# A helical minibinder against a Salinimicrobium DUF2141 protein

The starting design is a 72-residue minibinder that rests two helices against its target, a DUF2141 domain-containing protein from Salinimicrobium. All structures and outcomes described here are predictions from models, untested by experiment.

Target sequence: MKNLIYLAFLFLSLGSQAQSADLSVEVSNVSGTKGIVIFSLFNKKNFMGPSPLSSLRAKIKDGLASASFKDLKPGEYGVIALHDKNENGKMDYSVQGMPLEDYGVSNNTLTFGPPQWEDAAFIIESKDKELKIRF

Starting design: SDKKMWVEFAYDFFVNSLKFLKYLYRKLIRIIRRRFGGRRRRRLIRLVRRLYRRQRRKLKRRLRDYKRKYMP

Predicted structure:
């Protein structure tokens, strides 16, 4: 009776670990110490839409901000990082329309205007992944 | 909440990108008119105007599609 219960727990434990990976994200070139960095995780369907899969806020230490998205299923994802200097959840712009706050995307692709899915998309499989995003 | 944040972020980013593109276009045209003349000036202005119009059209289409999807 007791040994069967232990085998059941072991079996459930093995099953729960087989289909997930952690994603570590980092920005190492954050300028200044004001505000926070917001990391937002998307899939293709919701890229830059109202419902990211997850969002994490990170404090800035010595120009570095990092976060970890836990237990991701295999699939395609994209990450956007924003330095929210005044903690208003928005990017500020000059009168000419130039961004005044730093942002970055997975893969570090440089394009004019808002990020596109094709530039940010990466694959999660069974192994943990680390992304280094540049502002 | 977070839903409203990203929609406002993306919309503002599109609008400001169009504004900044126009600013860069006007600035570059002014530089070309000051530094070049004759046939070279006309060719450069035509090239820059073509590139500007292409990028502007692309951004406007992307904004229109975004608004249709998330801001009905």
């Amino acid at each position: 009776m007791k040994n069967l219960i232990y085998l059941a727990f072991l079996f459930l434990s093995l099953g729960s670990q087989a289909q997930s990976a952690d994603l570590s994200v980092e920005v190492s070139n954050v300028s200044g110490t004001k505000g926070i960095v917001i990391f937002s995780l998307f899939n293709k369907k919701n890229f830059m839409g109202p419902s990211p899969l997850s969002s994490l806020r990170a404090k800035i230490k010595d120009g570095l901000a990092s976060a970890s998205f836990k237990d991701l299923k295999p699939g395609e994802y994209g990450v956007i990082a924003l330095h929210d200097k005044n903690e208003n959840g928005k990017m500020d712009y000059s009168v000419q329309g130039m961004p005044l706050e730093d942002y970055g995307v997975s893969n570090n692709t440089l394009t004019f205007g808002p990020p596109q899915w094709e530039d940010a998309a990466f694959i999660i499989e069974s192994k943990d992944k680390e992304l280094k995003i540049r502002f | 909440s977070d839903k409203k944040m990203w929609v406002e972020f993306a919309y503002d980013f599109f609008v400001n990108s169009l504004k900044f593109l126009k600013y860069l276009y006007r600035k570059l045209i002014r530089i070309i008119r000051r530094r070049f003349g004759g046939r070279r000036r006309r060719r450069l202005i035509r090239l820059v105007r073509r590139l500007y119009r292409r990028q502007r059209r692309k951004l406007k289409r992307r904004l229109r599609d975004y608004k249709r999807k998330y801001m009905p």

The binder's first helix supplies most of the interface. Its W6 and F9 reach target strand residues, including F42, I80 and L82, while its F13 and F20 lie mainly against the target loops spanning Y93 to M98 and F112 to P115. The second helix meets target loops through binder residues L59, R62, Y66, K69 and Y70. Each step makes one substitution in the current lead, the best design so far, and is judged against it.

## Step 1: R40→L

R40→L, in the second helix, leaves predicted affinity about the same. Neither the charged arginine nor the nonpolar leucine makes lasting contact with the target, which probably explains the indifference. The starting design remains the current lead.

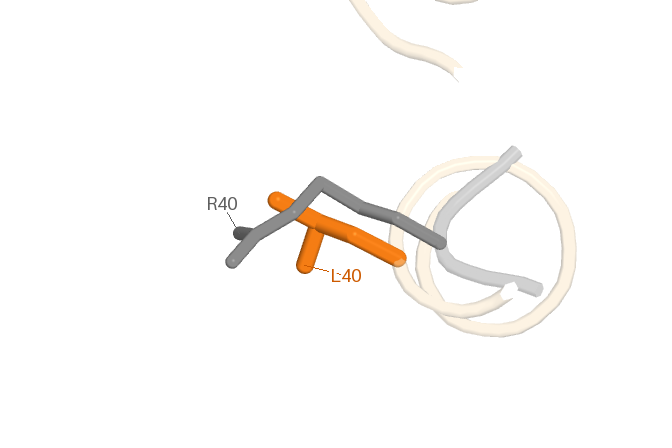
Binder substitution R40→L, with the old side chain gray and the new one orange; target residues, blue in close-ups, are too distant to appear here. Dashes in these pictures mark polar contacts in a single prediction; the discussion ignores those that don't recur across predictions.

## Step 2: Y70→F

With Y70→F, near the end of the second helix, the modelled interaction gets stronger. Tyrosine hydrogen-bonds to the backbone of target K45 and rests against G49 and P50. Phenylalanine gives up the bond, keeps the packing and adds target N46. Elsewhere, binder F13 gains target P99, and binder K19 trades contact with target G97 for a hydrogen bond to the V95 backbone.

Without a hydroxyl to accommodate, the ring may settle more comfortably against this loop. Y70→F is carried forward in the current lead.

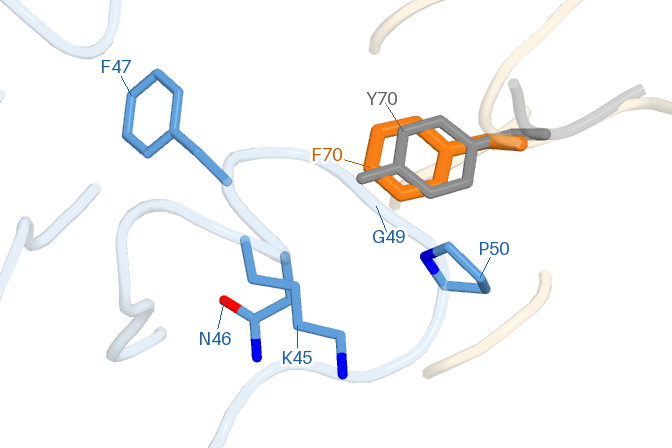
Binder substitution Y70→F beside target K45, N46, F47, G49 and P50.

## Step 3: L59→Y

L59→Y, in the second helix, gives a poorer predicted binder. Leucine touches target F112. Tyrosine does too, and also hydrogen-bonds to its backbone and reaches G113 and P114. These added contacts do not explain the loss, though the larger, more polar side chain may be costly to bury. Leucine stays.

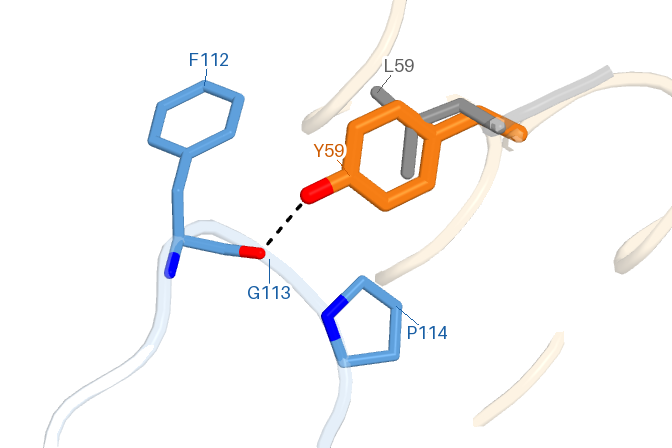
Binder substitution L59→Y beside target F112, G113 and P114.

## Step 4: S17→E

Predicted affinity is much lower after S17→E in the first helix. Serine only grazes target F112, G113 and P114. Glutamate lies against G113, while binder A10, F13 and F20 lose their contacts with target M48, P99 and F112, respectively. Such scattered losses suggest that a longer, charged side chain fits badly beside this nonpolar loop and disturbs the seating of the helix. Serine is retained.

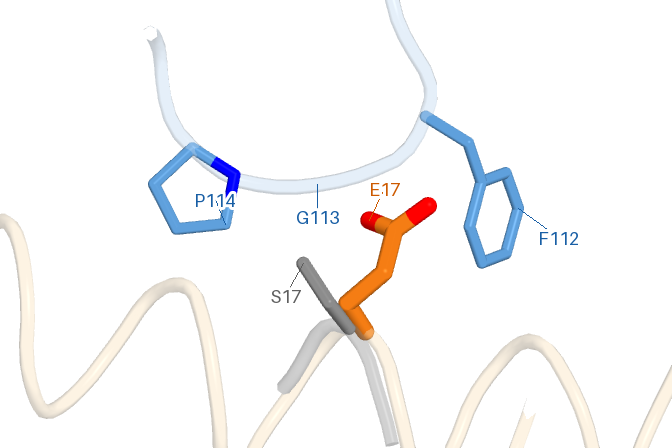
Binder substitution S17→E with target F112, G113 and P114.

## Step 5: Y23→H

Y23→H, farther along the first helix, makes little difference to the modelled interaction. Both rings lie against target Q96, so the smaller, more polar histidine appears sufficient for this contact. The current lead is unchanged.

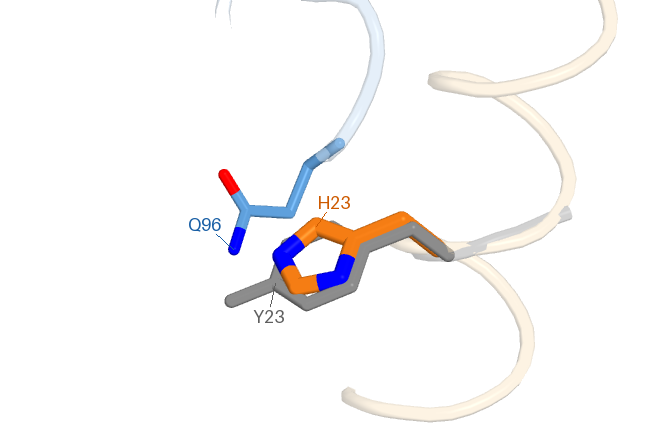
Binder substitution Y23→H beside target Q96.

## Step 6: F20→M

The first-helix substitution F20→M yields a comparable predicted binder. Methionine preserves the packing against target Q96, G97, M98 and F112, along with the main-chain hydrogen bond to Q96, although binder K19 loses its bond to target V95. A flexible hydrophobic chain can apparently stand in for the ring. The current lead keeps phenylalanine.

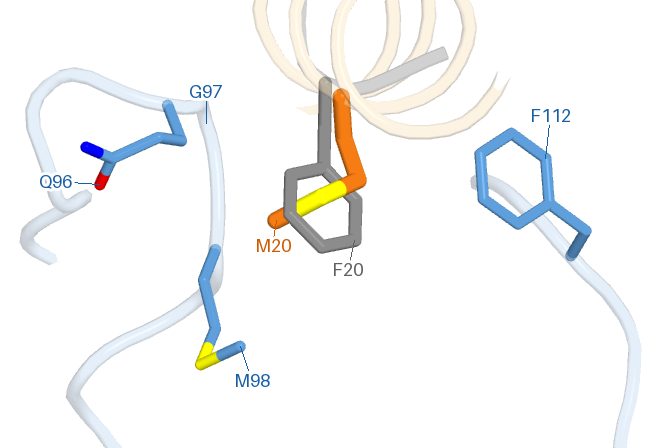
Binder substitution F20→M among target Q96, G97, M98 and F112.

## Step 7: Y23→W

Predicted affinity holds roughly steady with Y23→W. Like tyrosine, tryptophan touches only target Q96, so its extra surface seems to go unused. A salt bridge appears elsewhere, between binder D2 and target R57, without evident net benefit. The substitution is set aside.

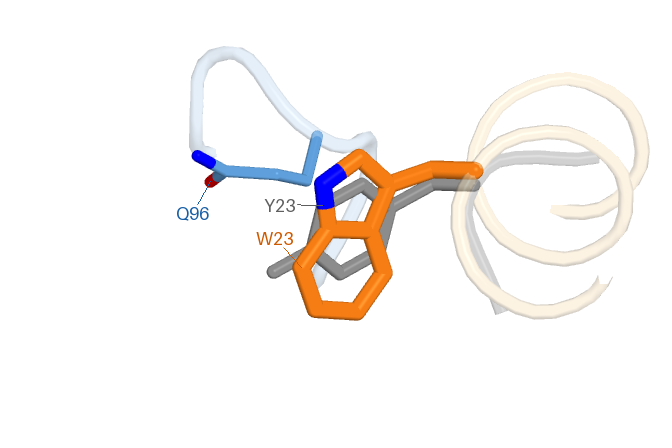
Binder substitution Y23→W beside target Q96.

## Step 8: E8→D

E8→D, early in the first helix, leaves the modelled interaction about as strong as before. Aspartate retains the negative charge but is shorter, and the salt bridge to target K90 disappears; binder K19 meanwhile regains target G97. The bridge may be worth little, as is common where water competes for charged groups. Glutamate stays.

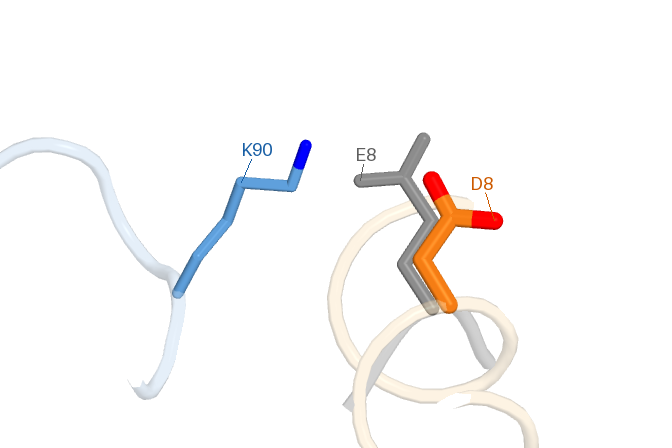
Binder substitution E8→D near target K90.

## Step 9: Y66→V

The modelled interaction gets weaker with Y66→V in the second helix. Tyrosine lies against target M48 and hydrogen-bonds to its backbone, whereas the short valine makes no persistent contact. Binder W6 also loses its hydrogen bond to target S40 and its contact with I80 while gaining P50, and binder F13 loses target P99. Tyrosine may therefore brace the wider interface, and it is retained.

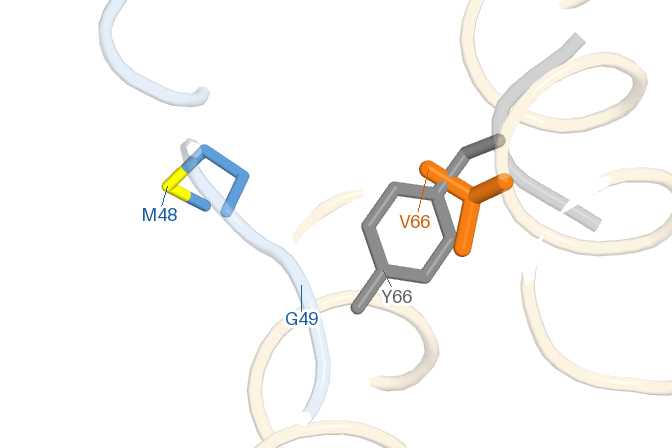
Binder substitution Y66→V beside target M48 and G49.

## Step 10: F13→R

After F13→R, in the first helix, predicted affinity is lower. Phenylalanine sits among target P99, Y103, G113, P114 and P115. Arginine keeps the backbone hydrogen bond with Y93 and adds a bond to Y103, but gives up P99 and P115. Binder K19 also parts from target V95 and Q96. This proline-rich pocket seems to suit a flat, nonpolar ring better than a charge, and phenylalanine stays.

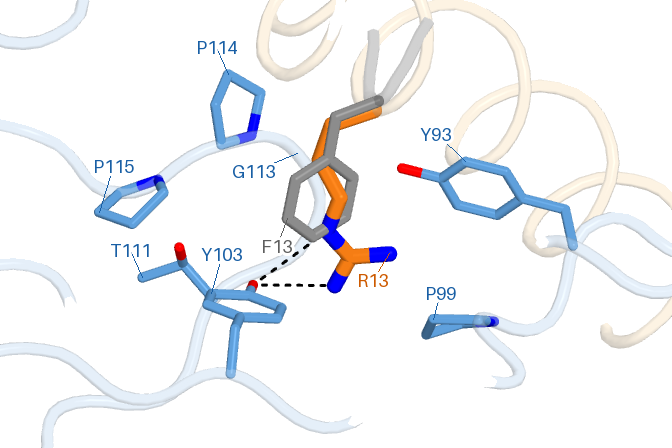
Binder substitution F13→R among target Y93, P99, Y103, T111, G113, P114 and P115.

## Step 11: E8→Q

E8→Q has no appreciable effect on predicted affinity. Glutamine matches glutamate in length but lacks its charge, and nothing replaces the lost salt bridge to target K90. Together with E8→D, this suggests that the bridge is dispensable. The current lead stands.

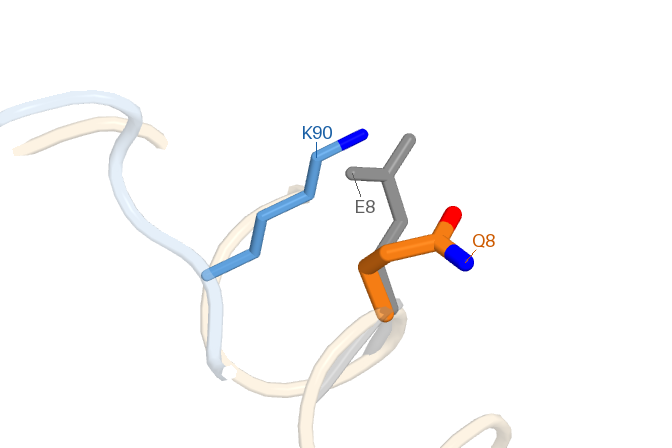
Binder substitution E8→Q near target K90.

## Step 12: D2→Q

D2→Q, at the start of the first helix, produces a similar predicted binder. Aspartate merely brushes target P50, while glutamine hydrogen-bonds to target S55 on a strand. That bond may only just repay the cost of displacing water and ordering a flexible side chain. The substitution is not kept.

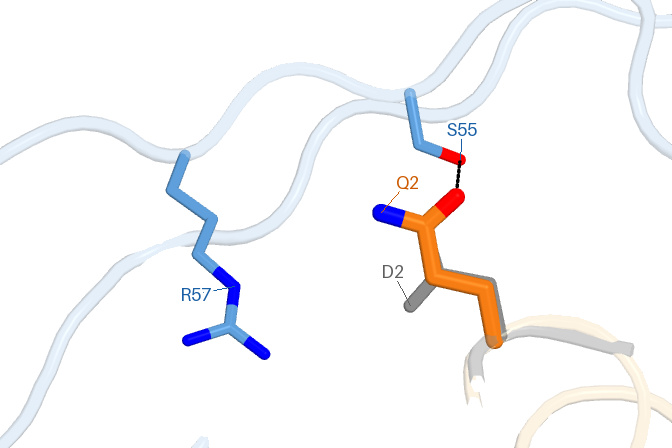
Binder substitution D2→Q near target S55 and R57.

## Step 13: S17→P

The design with S17→P is a far poorer predicted binder. Serine sits at the edge of target F112, G113 and P114, but the proline variant cannot be placed reliably on the target, so its contacts are unknown. Proline lacks the backbone NH needed for helical hydrogen bonding and may distort the first helix. As with glutamate, the likely problem is a disturbed fit against the loop. Serine remains.

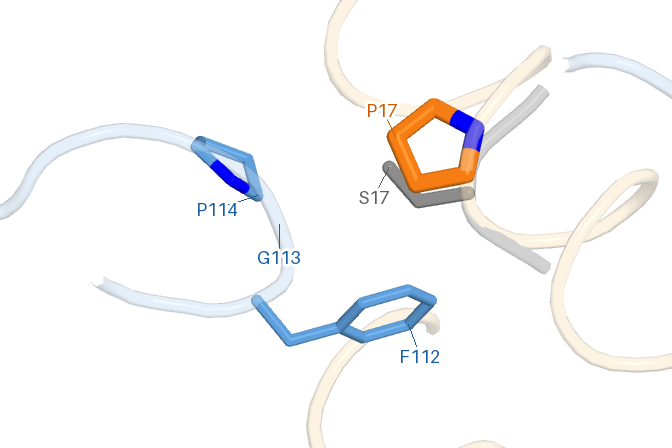
Binder substitution S17→P with target F112, G113 and P114.

## Step 14: F14→Y

The modelled interaction is essentially unchanged by F14→Y in the first helix. Either ring rests on target P114, and the added hydroxyl finds no target partner. Binder F13 loses contact with target P115 at no clear cost. The current lead keeps phenylalanine.

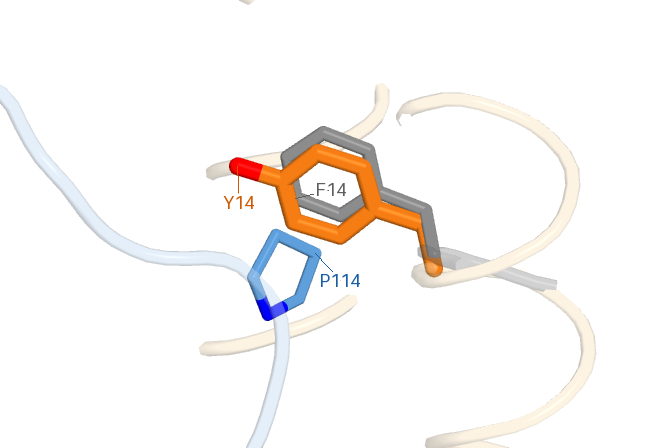
Binder substitution F14→Y beside target P114.

## Step 15: F9→W

With F9→W, in the first helix, predicted affinity is higher. Tryptophan keeps phenylalanine's contacts with target M48, L82 and M91 and extends to Y103 and P115. Binder F13, a helical turn away, also gains target M91.

The larger indole plausibly fills this hydrophobic hollow more completely, joining it to the pocket around binder F13. F9→W is carried forward in the current lead.

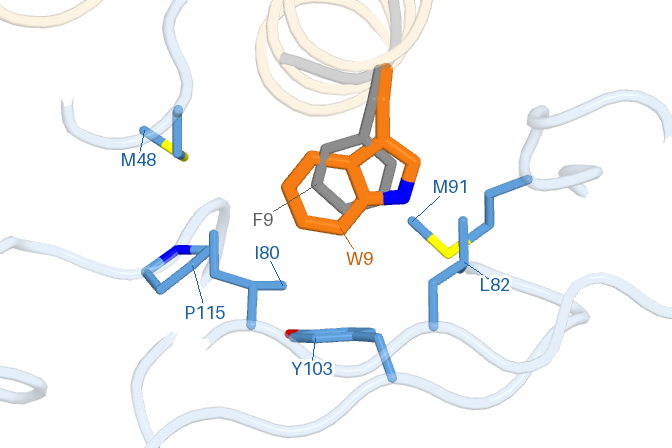
Binder substitution F9→W among target M48, I80, L82, M91, Y103 and P115.

## Step 16: Y23→N

Y23→N leaves predicted affinity near its previous level. Asparagine replaces ring packing on target Q96 with a hydrogen bond to that residue's backbone, and binder S17 now contacts target F112. Since histidine and tryptophan are also tolerated, binder position 23 appears undemanding. Tyrosine stays.

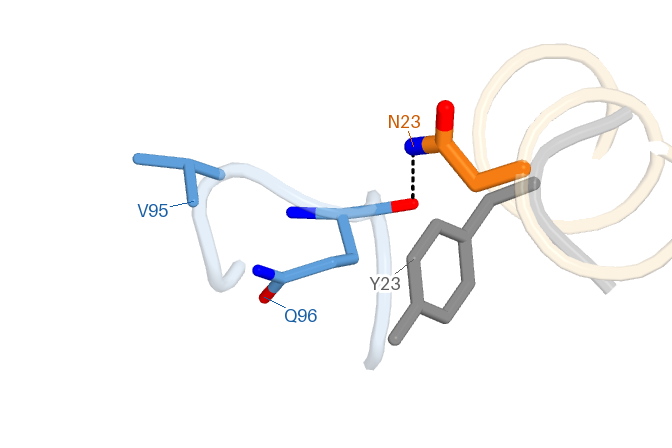
Binder substitution Y23→N beside target V95 and Q96.

## Step 17: R62→Q

R62→Q, in the second helix, gives a roughly equivalent predicted binder. Glutamine still touches target Q116 but lacks arginine's hydrogen bonds to the P114 and P115 backbone. Elsewhere, binder L24 meets target F112, binder K69 bonds to the target K44 backbone, and binder F13 loses target P115. The gains may offset the losses, or the original bonds may matter little. Arginine is retained.

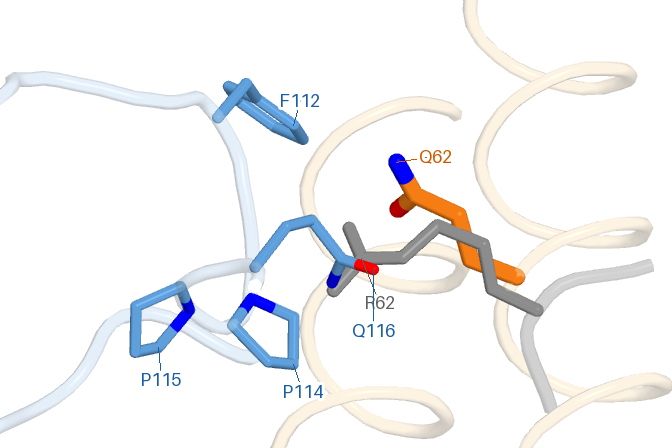
Binder substitution R62→Q near target F112, P114, P115 and Q116.

## The resulting design

The best design overall combines Y70→F and F9→W. It is a far better predicted binder than the starting design, and its interface is modelled with confidence.

Final sequence: SDKKMWVEWAYDFFVNSLKFLKYLYRKLIRIIRRRFGGRRRRRLIRLVRRLYRRQRRKLKRRLRDYKRKFMP

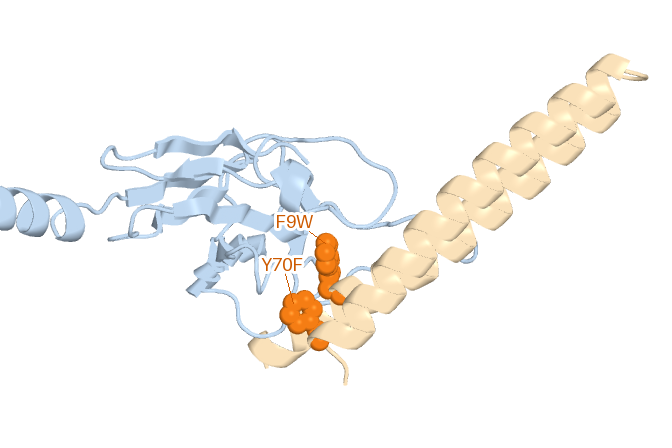
The whole final complex, with the target pale blue, the binder pale orange and the substituted binder side chains W9 and F70 as orange spheres.

## What this target wants from a binder

The predictions favor a helical face rich in aromatic side chains. At its center, binder W9 spans the hydrophobic surface around target M48, L82, M91 and Y103, and binder F13 occupies the neighboring proline-rich pocket. Binder W6 flanks them but is never varied, while position 20 accepts phenylalanine or methionine. Along the target loop from K45 to P50, the models prefer tyrosine's reach at binder position 66 and a ring without a hydroxyl at 70.

Binder position 17 appears to need a small residue that leaves the helix undisturbed; glutamate and proline there bring the largest predicted losses. Arginine at 13, tyrosine at 59 and valine at 66 are also disfavored. Binder positions 2, 8, 14, 23, 40 and 62 tolerate the substitutions tried. Overall, the predictions reward well-fitted nonpolar packing more reliably than added hydrogen bonds or salt bridges.